User: The target is a YCII-related domain-containing protein from Actinomycetes.

Target sequence: MKYVLLFVDTEQFAADLEAMSPADRDRAFERVDAWMAEHAGVIRGGSKLQGPHTATTVRLDAPEPIVTDGPFVEGKEVVSGYLEVDVADLDEALRMVRGWPGCPVVEIRPLES

Starting nanobody, numbered sequentially along the chain: EVQLVESGGGLVQPGGSLRLSCAASGFLFFLYDMSWVRQAPGKGLEWIGRIGNDGSTSYNPSLQSLVTISRDNSKNTLYLQMNSLRAEDTATYYCARDIFLFDRFLYWGQGTTVTVSS

Here is the predicted structure of the unmutated complex.
């Protein structure tokens, strides 16, 4: 079964990373890289996204289209990237995500089909 | 394991052109943004530019008219085209890979040396 993992950053996570010693931060990054290597066999696609300040939002439900700079919701949680994974079921996706050592929020969404 | 191997360096005359290659292995190349950096003798590292996994590029403004970064995901290869080379472009050139979701170079290669001399 295919799922999308949406990786979500928060202001608190960015602050926590900045407060870490350089050595602790390097260890955290190494754990992320190790997790990617561990799960490479089930990863089918993905991308890192640029920051929300690069987003453009178009609202098409108004009488005329409205184009604004920034993400569609100005919120404390920001999608920073995604992976497409092919695993047996949601329980396997949950086990995979429980080991994720990076950003604090991951949304697991099954692909239609 | 993760490997990045630069090639294509050498001696070139001022005003000349050169294309560098970076062969990548041991990771899912298509997921990662890739960068070129250089180090002139006795100097610090200078960032040249980045190419995203979607092919989008951004460059050091001082170099953007002289360089083009491209990638071929089917060959796991990153390229740097350099034109109108000058003596100050003499350096060791490295390709680099970041960590997924973070702008932190974890791996880079041994480098390839470019010498611009008449």

Advisor: All structures and binding changes here are computed predictions, not measurements.

User: Does changing the binder's Leu28 to Phe strengthen or weaken the complex?

Advisor: It is predicted to weaken it greatly. Leu28, in CDR1, rests against target Ala40 and Ile43, and with Phe there is no reliable bound arrangement. The ring may be too bulky for that spot.

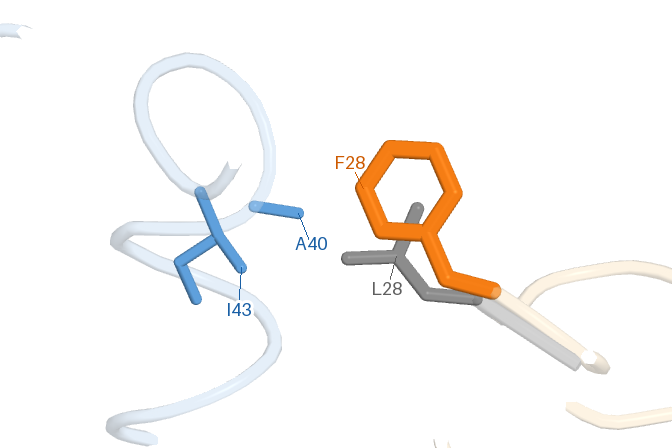
Leu28 to Phe, overlaid on the parent's pose near target Ala40 and Ile43, with the old side chain gray, the new one orange and target residues blue. These views use one predicted model apiece and draw its polar contacts as dashes; the text follows the consensus of the predictions, so the two can differ.

User: What happens to binding with Arg104 to Gly plus Leu106 to Lys?

Advisor: It likely stays put, so the parent sequence is kept. In CDR3, Gly104 gives up a salt bridge to target Asp26 and contact with Phe29, but also removes a positive charge near target Arg25. Position 106 trades contact with target Asp33 for a salt bridge to Glu30. These changes may cancel.

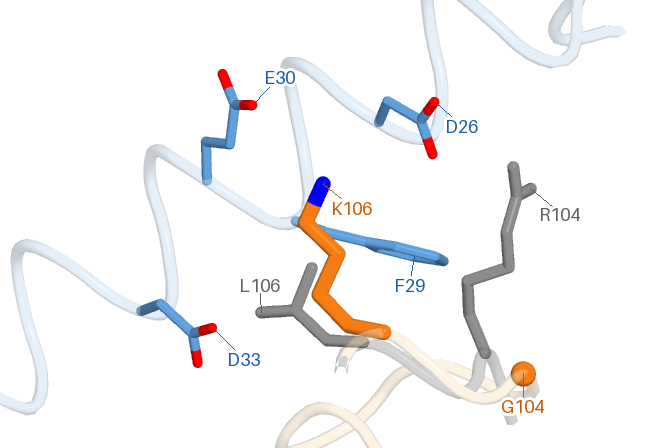
Arg104 to Gly and Leu106 to Lys, with target Asp26, Phe29, Glu30 and Asp33.

User: What's the likely effect of Leu101 to Trp?

Advisor: Likely a large loss in binding. Leu101, in CDR3, fits against target Phe7, Lys48 and Trp100. The variant cannot be placed with confidence, perhaps because the indole overfills that space.

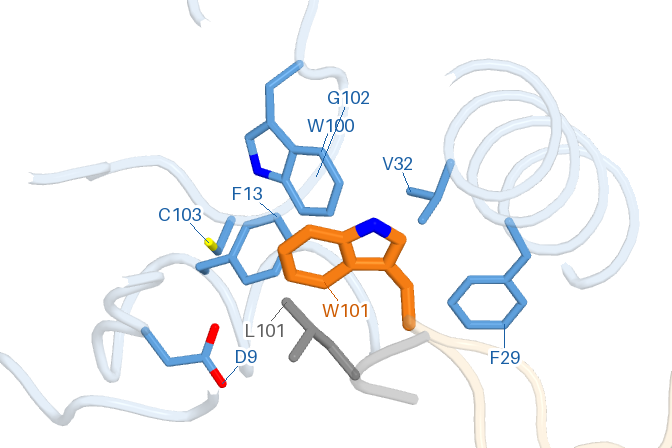
Leu101 to Trp, overlaid on the parent's pose near target Phe13, Phe29, Val32 and Trp100.

User: Briefly, what is the consequence of Phe102 to Glu?

Advisor: A predicted decline. Phe102, in CDR3, nestles among target Phe13, Leu17, Phe29 and Val32, and makes a backbone hydrogen bond with Lys48. Glu leaves the docking uncertain, plausibly because burying a charge among these oily helix residues is costly.

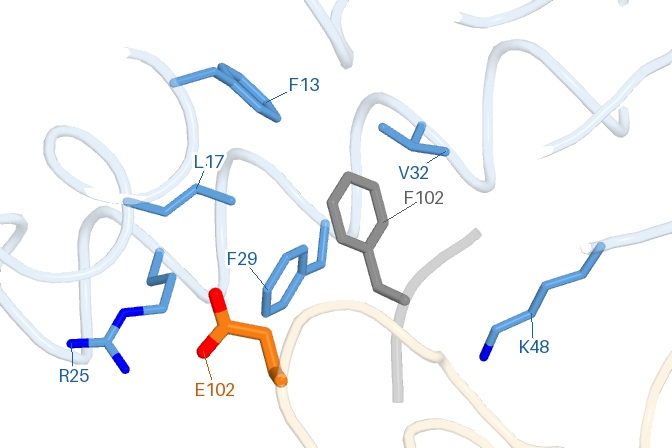
Phe102 to Glu, overlaid on the parent's pose near target Phe13, Leu17, Phe29 and Val32.

User: Can I order Asp98 to Glu without worrying about losing binding?

Advisor: Yes, binding is expected to improve. Asp98, in CDR3, only grazes target Lys48, whereas Glu forms a salt bridge with it. The extra methylene probably brings the charge within reach. This becomes the parent sequence.

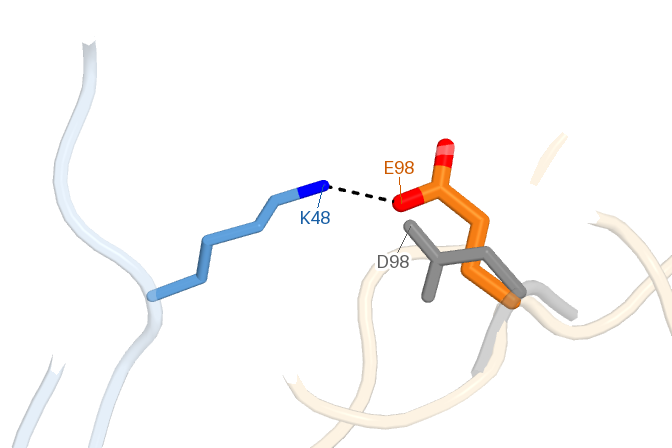
Asp98 to Glu, with target Lys48.

User: Does Phe100 to Val strengthen or weaken the complex?

Advisor: It weakens the modelled complex sharply. Phe100, in CDR3, contacts target Phe7, Met36, Ser47 and Leu83. Val yields no dependable placement and is probably too small to span this mostly hydrophobic pocket.

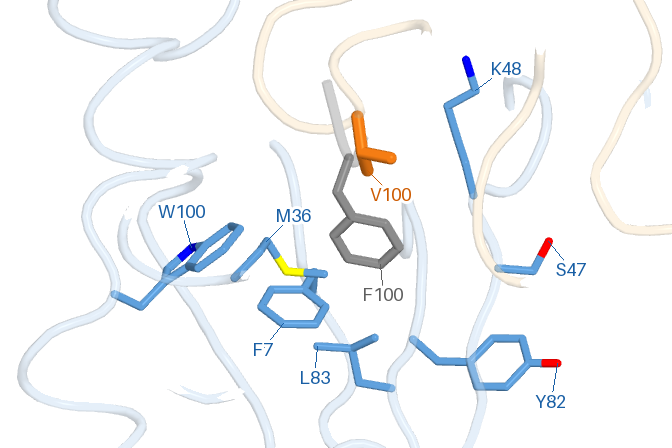
Phe100 to Val, with target Phe7, Met36, Ser47 and Leu83.

User: What happens to binding with Phe100 to Leu?

Advisor: It likely goes far down. No convincing arrangement replaces the ring's contacts with target Phe7, Met36, Ser47 and Leu83. Leu is also hydrophobic, so the ring's size and flatness seem to matter.

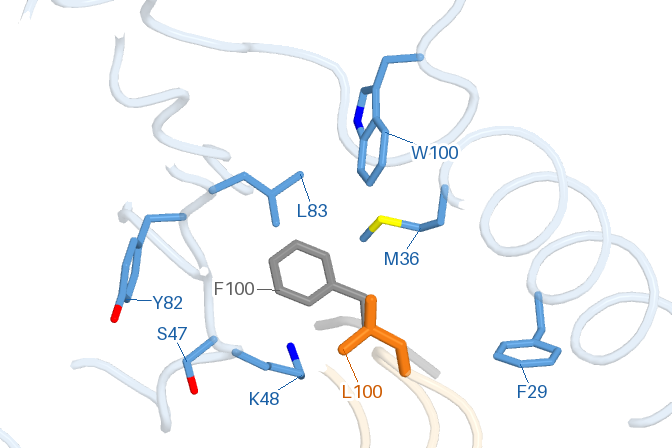
Phe100 to Leu, with target Met36, Ser47 and Leu83.

User: What's the likely effect of Leu101 to Ile?

Advisor: Likely a heavy loss. In this parent, Leu101 touches target Phe7, Lys48, Gly81 and Trp100, while the Ile variant has no well-defined fit. The two side chains are the same size, so branching nearer the backbone may be the problem.

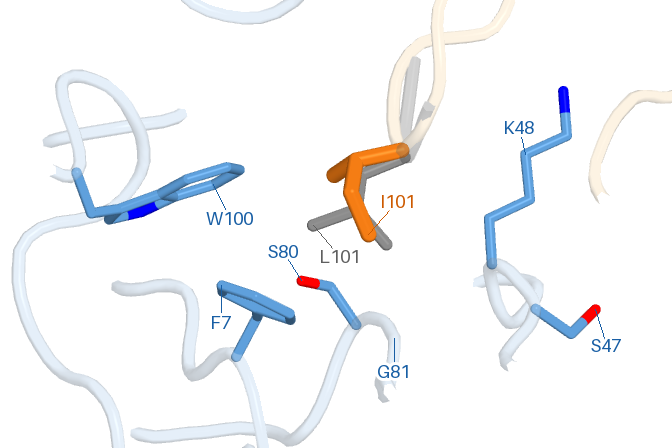
Leu101 to Ile, with target Phe7, Lys48, Gly81 and Trp100.

User: Sum up a round combining Leu31 to Met and Asn53 to Leu.

Advisor: A computed decline. In CDR1, Met31 keeps target Gly45 and Gly46 but exchanges Leu83 for Ile43. In CDR2, Leu53 still touches target Ser47 but loses Asn's hydrogen bonds to it and to the Gly46 backbone. Either edit could be responsible.

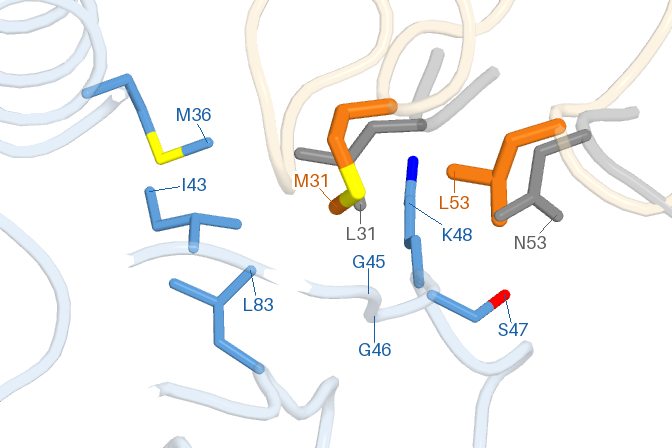
Leu31 to Met and Asn53 to Leu, with target Ile43, Gly45, Gly46, Ser47 and Leu83.

User: Can I order Ile99 to Val with Arg104 to Val without losing binding?

Advisor: Yes, predicted binding improves, and both CDR3 edits enter the parent sequence. Position 99 still contacts target Phe29 and Val32. Val104 keeps target Phe29, Arg's only partner in the outgoing parent, and binder Leu106 now reaches it too. Smaller side chains may let the loop settle against this helix, though neither edit can be credited alone.

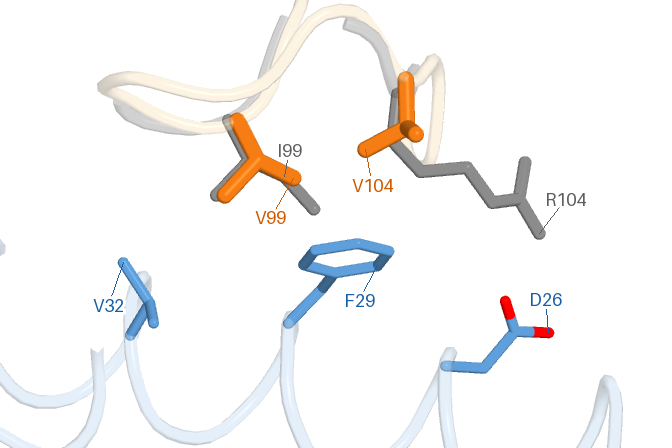
Ile99 to Val and Arg104 to Val, with target Asp26, Phe29 and Val32.

User: Does Leu31 to Asn strengthen or weaken the complex?

Advisor: It is predicted to weaken it severely. Leu31 covers target Gly45, Gly46 and Leu83, while Asn makes no lasting contact. Binder Leu28 also loses target Ile43, although binder Phe100 gains target Trp100. A polar amide probably makes a poor cover for the flat surface that glycines leave.

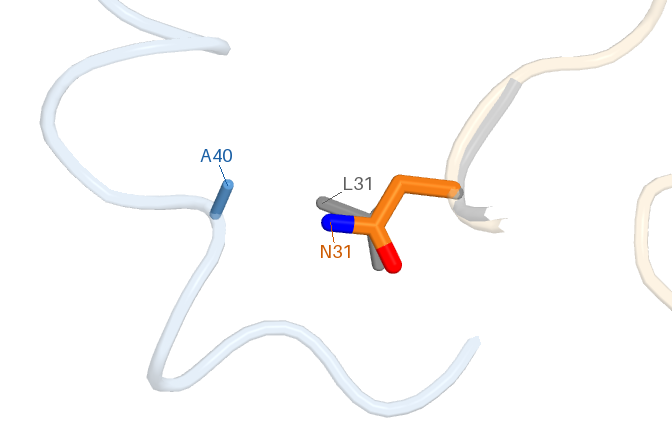
Leu31 to Asn near target Ala40, with the parent overlaid on the variant's pose.

User: What happens to binding with Phe30 to Asn plus Phe100 to Thr?

Advisor: It likely falls steeply, with no trustworthy bound structure. Small polar groups replace two rings, one in CDR1 against target Arg44 and Gly45, the other amid target Phe7, Met36, Ser47 and Leu83. Earlier rounds suggest losing Phe100 could suffice, so Phe30's share is unknown.

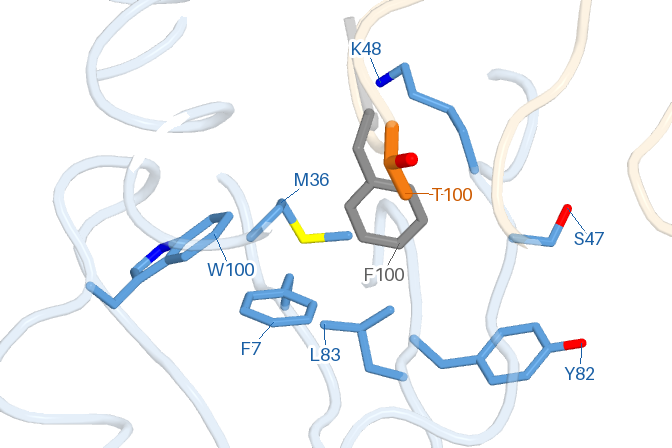
Phe100 to Thr, with target Phe7, Met36, Ser47 and Leu83.

User: What's the likely effect of Leu101 to Phe?

Advisor: Likely a loss. Phe retains target Phe7, Lys48, Gly81 and Trp100 and adds a backbone hydrogen bond to Lys48. Elsewhere, binder Leu31 loses target Leu83, and target Lys48 loses both its salt bridge to binder Asp33 and its unfavorable closeness to binder Arg50. The ring may fit only by shifting its neighbors.

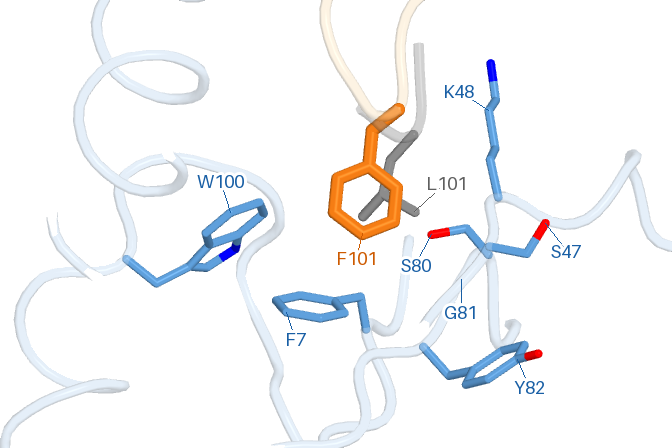
Leu101 to Phe, with target Phe7, Lys48, Gly81 and Trp100.

User: What follows from Val99 to Trp?

Advisor: A large predicted decline. Val99 lies against target Phe29 and Val32, and with Trp the binder's position becomes unclear. There is probably too little room beside that helix.

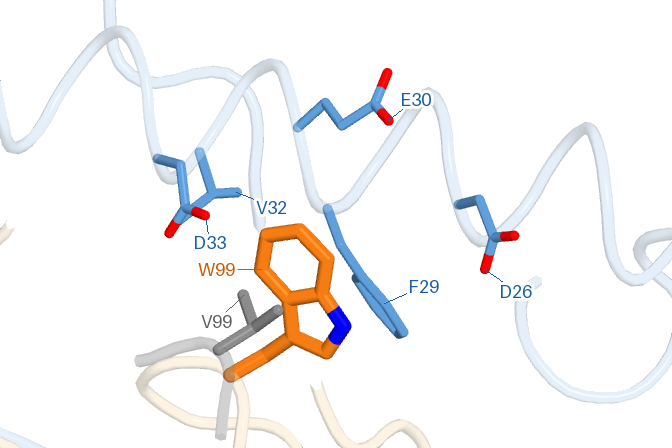
Val99 to Trp, with target Phe29, Val32 and Asp33.

User: Can I order the binder edit Asp33 to Asn without losing binding?

Advisor: Yes, binding is expected to hold steady, and the parent sequence keeps Asp. This CDR1 residue's salt bridge to target Lys48 fades to a glancing contact. Binder Glu98 and Asp103 may already satisfy that charge.

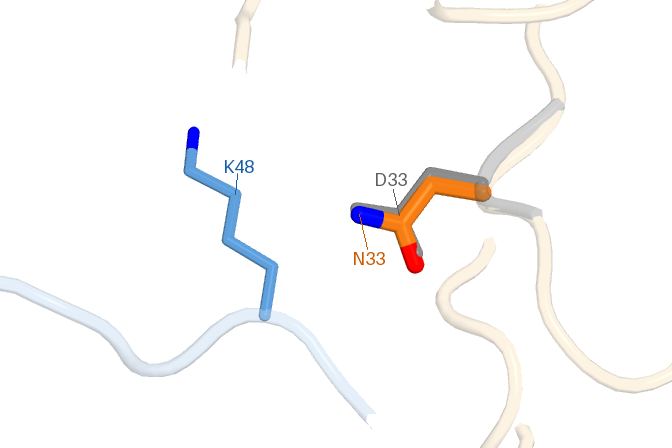
Binder Asp33 to Asn, with target Lys48.

User: On the current parent, does Phe100 to Leu strengthen or weaken the complex?

Advisor: It again weakens the predicted complex greatly, leaving no clear binding mode. The edits at 99 and 104 apparently cannot compensate for removing the ring from target Phe7, Met36, Ser47 and Leu83.

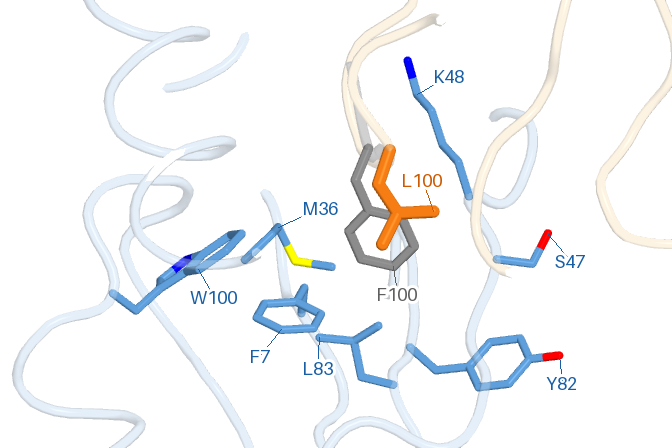
Phe100 to Leu, with target Phe7, Met36, Ser47 and Leu83.

User: What happens to binding with Phe105 to Leu?

Advisor: It likely goes up, and the edit joins the parent sequence. Neither side chain at this CDR3 position touches the target consistently, so the contacts do not explain the gain.

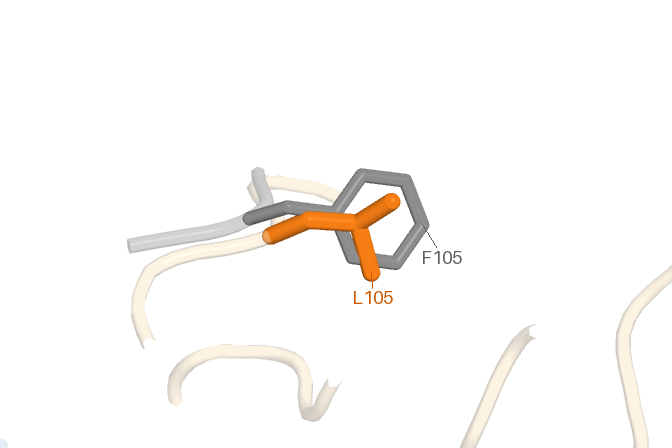
Phe105 to Leu, with no target residue close enough to show.

User: Which design is best overall?

Advisor: The one carrying Asp98 to Glu, Ile99 to Val, Arg104 to Val and Phe105 to Leu. Its predicted binding is far better than the start's, with moderate confidence in the interface.

Its sequence: EVQLVESGGGLVQPGGSLRLSCAASGFLFFLYDMSWVRQAPGKGLEWIGRIGNDGSTSYNPSLQSLVTISRDNSKNTLYLQMNSLRAEDTATYYCAREVFLFDVLLYWGQGTTVTVSS

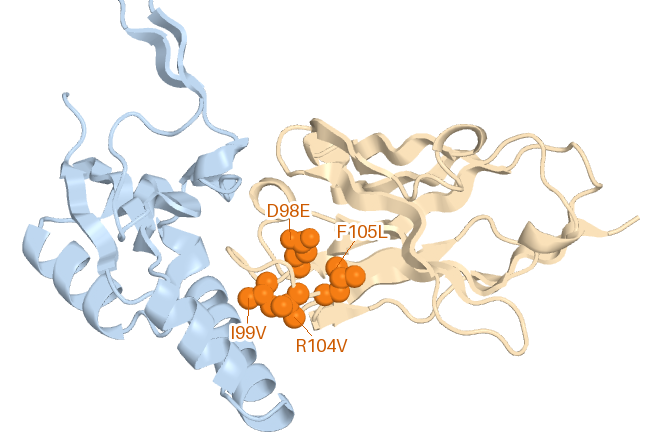
The whole final complex, with the target pale blue, the binder pale orange and side chains that differ from the start as orange spheres.

User: What does this target want from a binder?

Advisor: The predictions favor a closely fitted hydrophobic CDR3. That means a compact residue at 99 against target Phe29 and Val32, Phe100 against target Met36 and Leu83, Leu101 beside target Phe7 and Trp100, and Phe102 on the target's oily helical patch.

Around that core, they favor leucines at binder positions 28 and 31, possibly hydrogen bonding from Asn53, and an acid at 98 long enough to reach target Lys48. Val104, tested together with Val99, and Leu105 are also favored, while the charge on binder Asp33 appears dispensable.

They disfavor large rings at 28, 99 and 101, Ile at 101, smaller side chains at 100, a polar amide at 31 and a negative charge at 102.